# Side-chain swaps in a nanobody against an archaeal Ssb-like protein

The target was the single-stranded DNA binding protein Ssb-like OB fold domain-containing protein from a Thorarchaeota archaeon.

Target sequence: MSSQSETNVTTIAKLQPTDSYYNIRFVVMDKGDSRIVRIRPSDRKALVCDVTVADETASIRLTLWNDDVDFIETGRAYALTGGRVGLYDESMFLTRGRGGAFRQIDEDLVPCSDPDMSRPFAWKQVRSRKRSERGTPLTGHRTGEMRGYSRRKGF

Starting nanobody, numbered sequentially rather than by an antibody scheme: QVQLVESGGGLVQPGGSLRLSCVASGFTVREYRINWFRQAPGKEREFVAGVIRRPGRTYYADSVKGRFTVSRDDAKNTVYLQMNSLKPEDTGVYYCKRIGSSRSPDLWGQGTQVTVSS

All structures and outcomes here were computed, and none was measured by experiment.

## G100S

G100S left the binder's predicted hold on the target as it was in the parent, here the starting design. Gly100, in CDR3, hydrogen-bonded through its backbone to target Gln104. Serine kept that bond and added side-chain hydrogen bonds to target Arg76 and Gln104, but these brought no clear benefit, and the swap was not retained.

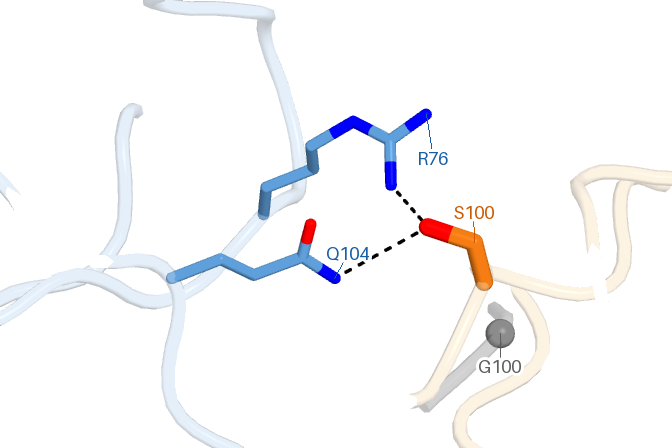
G100S beside target Arg76 and Gln104, with the old side chain in gray, the new one in orange and target residues in blue. Here and below, any dashes link polar atoms that lie close in one sampled model; only those that persist from model to model count as bonds in the text.

## R103S

With R103S, predicted affinity was maintained. Neither arginine nor serine at this CDR3 position made lasting contact with the target, which probably explains why the lost charge mattered little. The parent stayed.

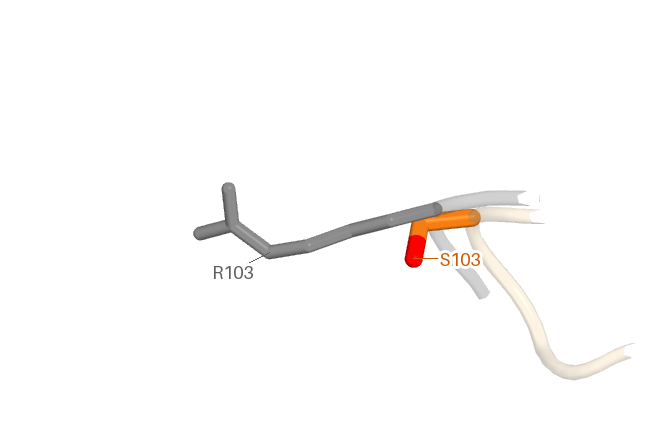
R103S, with no target residue close enough to be drawn.

## G100A

G100A was predicted to weaken binding. The variant could not be placed reliably on the target, so the fate of the backbone bond to target Gln104 was unknown. Serine had been tolerated, making size alone an unlikely cause. A methyl group may have crowded this polar site without offering hydrogen bonds in return. The swap was dropped.

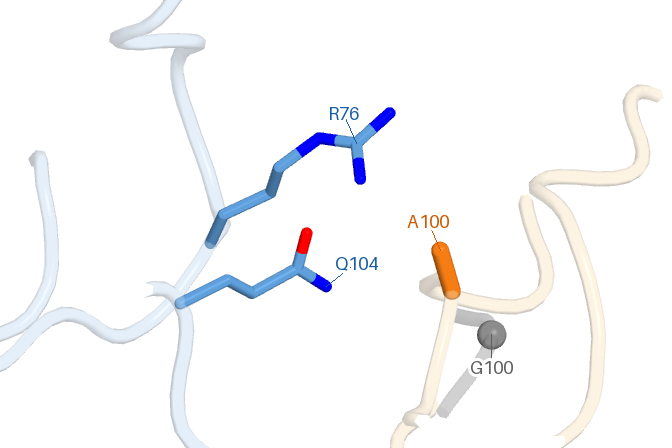
G100A with target Arg76 and Gln104.

## R53N+G100L

With R53N+G100L, the binder was expected to bind far less tightly, and its pose became uncertain. In the parent, CDR2 Arg53 had hydrogen-bonded to the backbone of target Asp106 and lain against target Asp108 in a salt bridge. Asparagine lacked that charge and reach, while leucine put a larger nonpolar group where alanine had already fared poorly. Either could have contributed, and both were discarded.

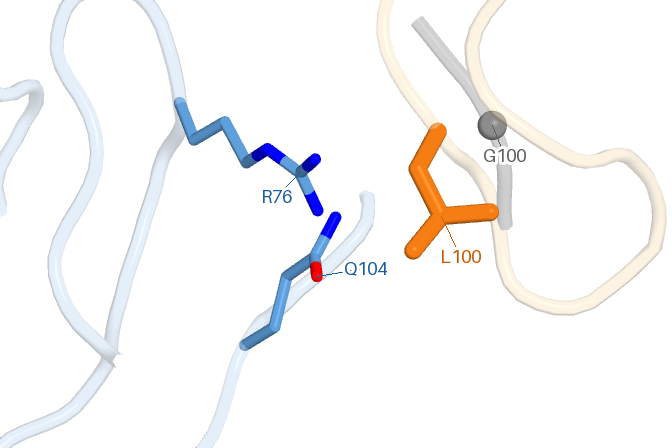
G100L with target Arg76 and Gln104.

## I52V

I52V tightened the modelled hold on the target. Valine, one carbon smaller, rested against target Asp108 and Val110 just as isoleucine had. Its CDR2 neighbours Arg53 and Arg54 gained backbone hydrogen bonds to target Asp108, suggesting that the shorter side chain let the two loops settle closer together. This variant became the parent.

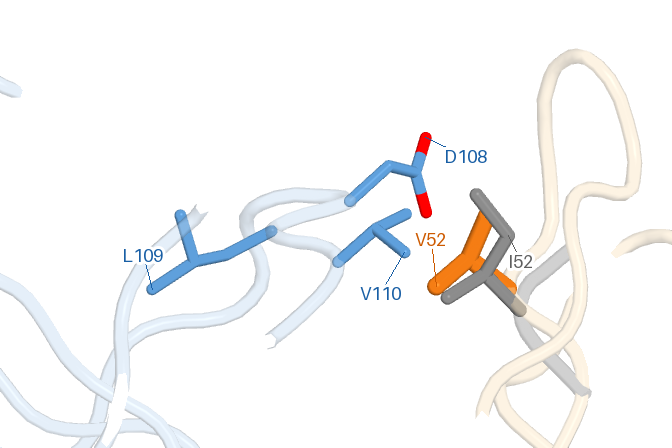
I52V with target Asp108, Leu109 and Val110.

## K97I+S101D

Predicted affinity worsened sharply with K97I+S101D, and no dependable binding mode emerged. CDR3 Lys97 sat near the like-charged target Arg76, but in the starting design it had also formed a salt bridge with target Glu73, which isoleucine could not do. Binder Ser101 only grazed target Gln104 and Asp106, and an aspartate there may have been repelled by the latter. The effects could not be separated, and neither swap was kept.

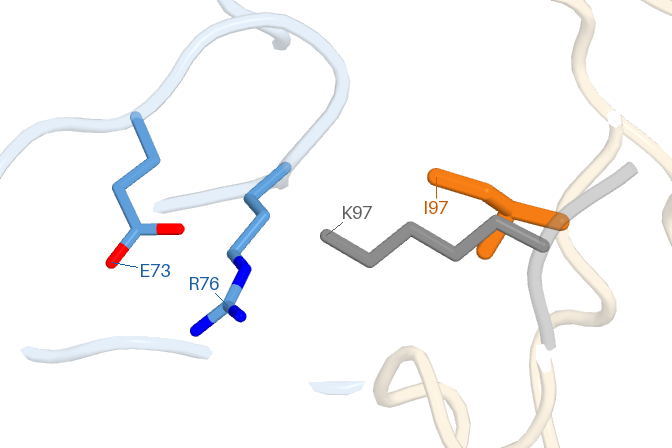
K97I with target Glu73 and Arg76.

## Y59H

Y59H was predicted to weaken binding greatly. CDR2 Tyr59 had lain against target Val110 and Pro111, whereas the histidine variant had no reliable pose. The smaller, more polar ring probably covered this hydrophobic patch poorly. Tyrosine was retained.

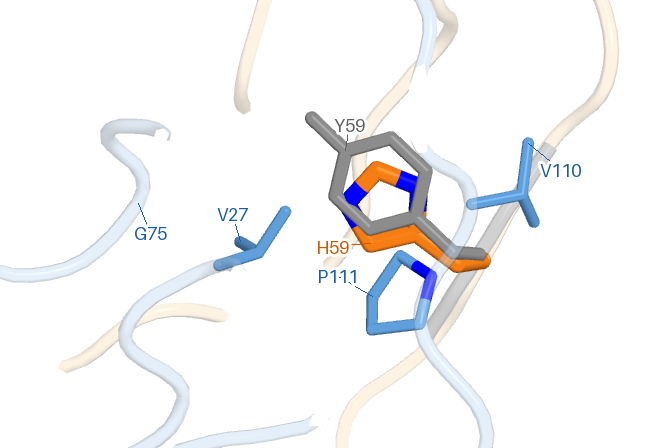
Y59H with target Val27, Gly75, Val110 and Pro111.

## R54E

With R54E, the binder was expected to bind about as tightly as the parent. This CDR2 position hydrogen-bonded to target Asp108 through its backbone both before and after, which may be why a charge reversal was tolerated beside an acidic loop. Binder Lys97 regained its salt bridge with target Glu73 without a clear overall gain, so the parent stayed.

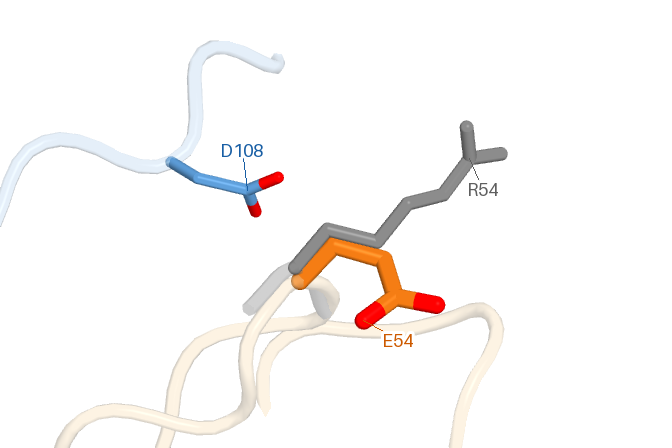
R54E with target Asp108.

## R103S on the I52V parent

R103S left the computed hold unchanged on this parent too. Neither the old nor the new side chain engaged the target steadily, and the swap was not carried forward.

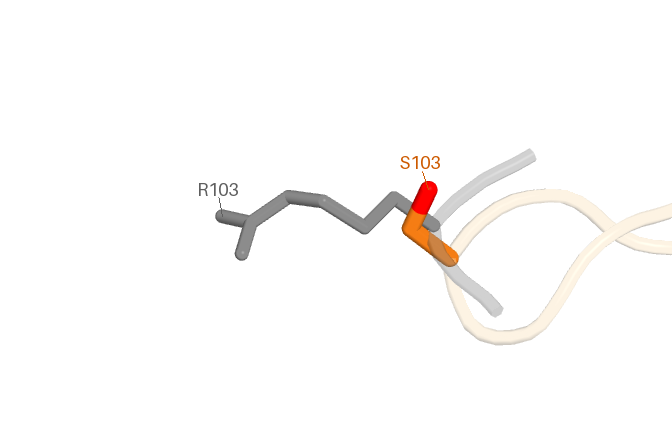
R103S, with no target residue near enough to show.

## R54K

Predicted affinity held level with R54K. Lysine preserved the backbone hydrogen bond to target Asp108. Arginine, glutamate and lysine had all fared alike, suggesting that the main chain did the work at this position. Arg54 remained in the binder.

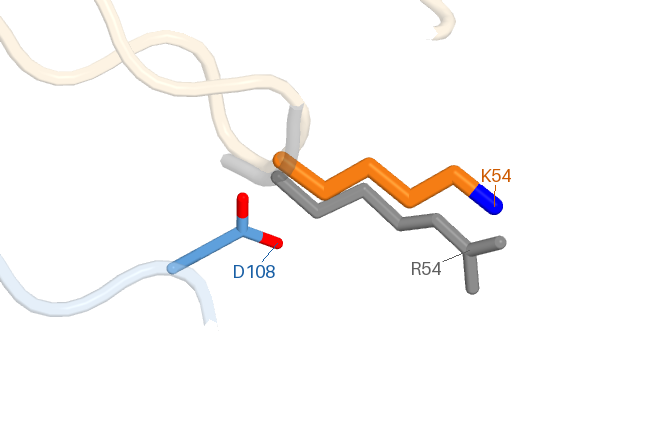
R54K with target Asp108.

## Y59S+K97E

Y59S+K97E was predicted to weaken binding severely and left the binder's placement in doubt. Serine removed the ring that had covered target Val110 and Pro111. Glutamate at binder position 97 might have suited target Arg76, but it also risked repelling target Glu73. The Y59H result made the lost tyrosine a plausible cause, though the charge reversal was not tested alone. Both swaps were dropped.

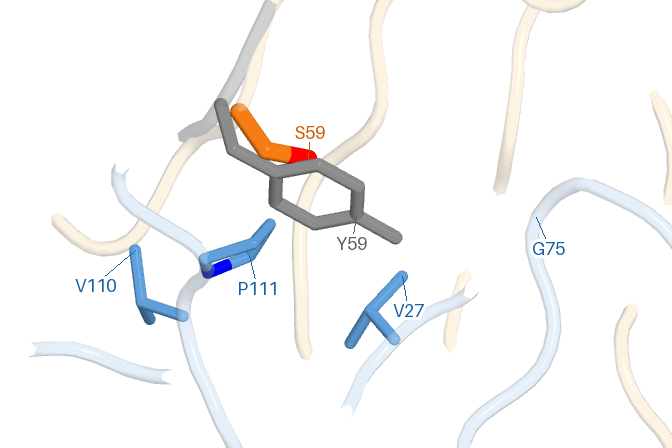
Y59S, with the variant laid onto the earlier design's pose, beside target Val27, Gly75, Val110 and Pro111.

## G100S+S101N

With G100S+S101N, the binder was expected to bind more tightly. Ser100 again added hydrogen bonds to target Arg76 and Gln104 while keeping the backbone bond. Asn101 settled against target Asp106, which serine had only brushed. Elsewhere, binder Phe47 gained contact with target Gly75, and binder Arg53 and Lys97 formed salt bridges with target Asp106 and Glu73, respectively.

G100S alone had been neutral on the starting design, so the gain may have come from asparagine or from the combination. Both swaps entered the parent.

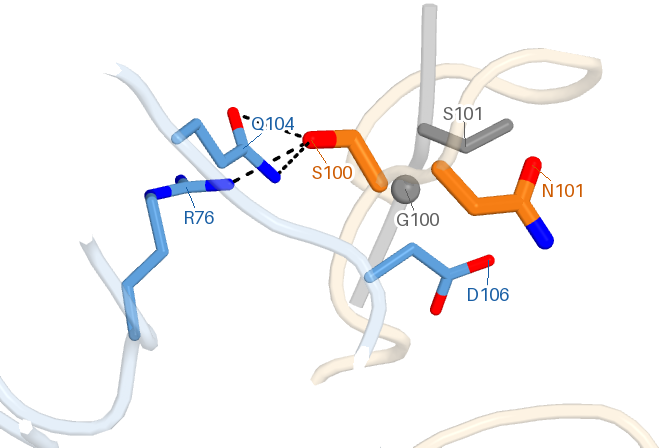
G100S+S101N with target Arg76, Gln104 and Asp106.

## R53G+S102A

R53G+S102A made the predicted hold tighter. Glycine gave up Arg53's hydrogen bonds and salt bridges with target Asp106 and Asp108, keeping only a faint touch on the latter, and binder Val52 lost contact with target Val110. CDR3 position 102 had no stable target contact as serine or alanine.

The contacts did not explain the gain. Glycine may have relaxed CDR2, but neither swap was isolated. The pair was carried forward, showing that Arg53 was dispensable in this background.

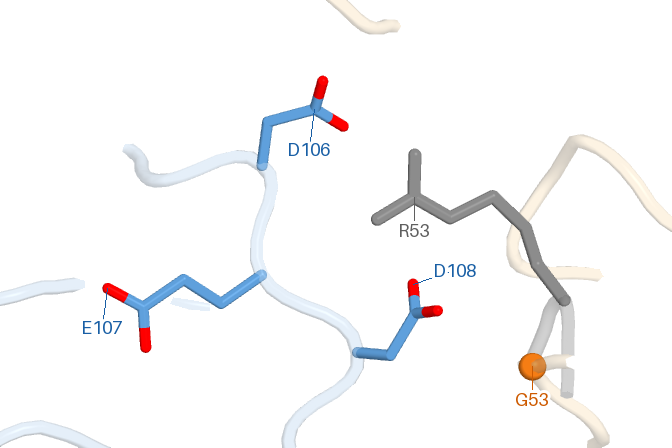
R53G with target Asp106, Glu107 and Asp108.

## N101S+R103S

Predicted affinity worsened with N101S+R103S. Binder position 101 only skimmed target Asp106 as either residue, and position 103 still had no steady partner. The earlier neutral results for R103S pointed towards N101S as the likelier cause. The parent was kept.

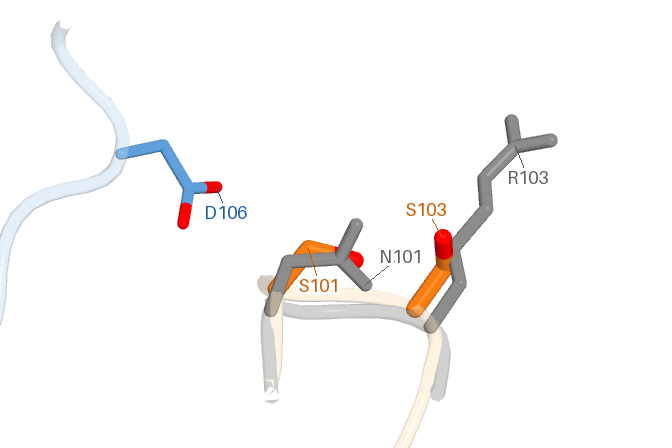
N101S+R103S with target Asp106.

## N101S

N101S alone was also predicted to weaken binding, which isolated a preference for asparagine in this parent. Both side chains made only marginal contact with target Asp106, so the reason was unclear. Asparagine may have supported the shape of CDR3, and it was retained.

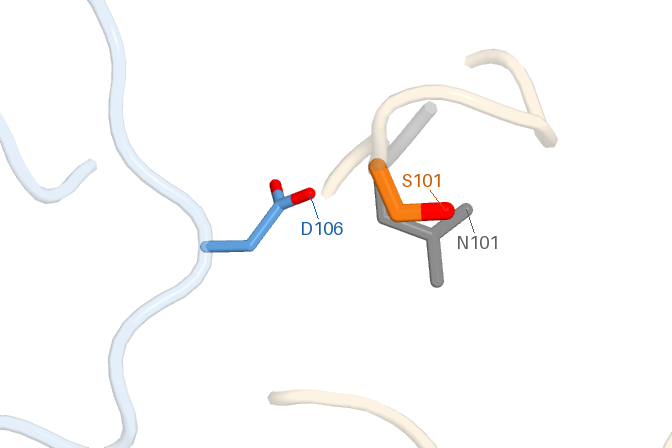
N101S with target Asp106.

## R30S

With R30S, the binder was expected to bind more tightly. This CDR1 position had no persistent target contact before or after, so any effect on loop shape or overall charge remained a conjecture. The variant became the parent.

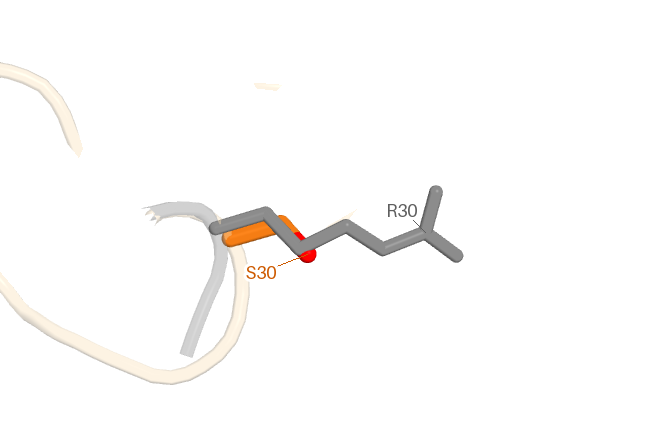
R30S, with no target residue within drawing range.

## The final design and what the target favored

The best design carried R30S+I52V+R53G+G100S+S101N+S102A. It was predicted to bind far better than the start, with a confidently modelled interface.

Final sequence: QVQLVESGGGLVQPGGSLRLSCVASGFTVSEYRINWFRQAPGKEREFVAGVVGRPGRTYYADSVKGRFTVSRDDAKNTVYLQMNSLKPEDTGVYYCKRISNARSPDLWGQGTQVTVSS

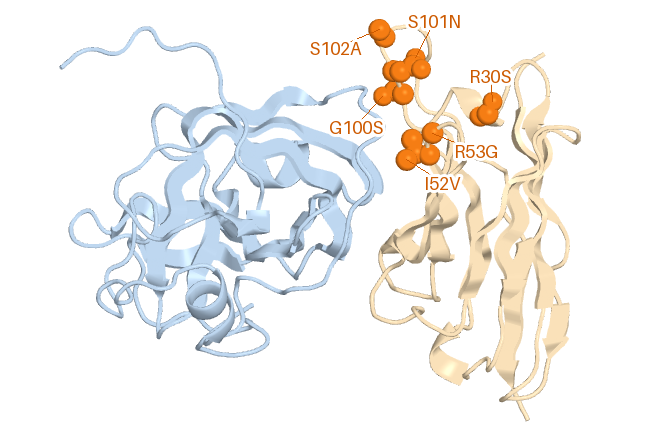
The final complex, with the target in pale blue, the binder in pale orange and side chains that differ from the start as orange spheres.

Several contacts came from binder residues that were never swapped, so their importance went untested. Arg33 hydrogen-bonded to the backbone of target Glu107 and Leu109, and Asn35 to that of target Gly75. Framework Phe37 rested on target Thr74, and Phe47 on target Met29 and Gly75. Arg57 lay against target Val110 and formed a salt bridge with target Glu56, while the binder's own Asp106 paired with target Arg76.

Along the target loop from Asp106 to Pro111, the predictions favored tyrosine at binder position 59 to cover target Val110 and Pro111, and a compact valine at 52 against target Asp108. Salt bridges to this acidic loop appeared optional: binder position 54 accepted either charge, and glycine served at 53 alongside Ala102.

In CDR3, they favored serine or glycine at 100, facing the strand residues Arg76 and Gln104 of the target, and asparagine at 101 beside target Asp106. Away from the interface, serine was preferred to arginine at binder position 30, while 103 took either.

The predictions argued against a nonpolar side chain at binder position 100, histidine at 59, and a return to serine at 101. Keeping binder Lys97 also looked prudent despite the nearby target Arg76, although its replacements fared badly only in combination with other swaps.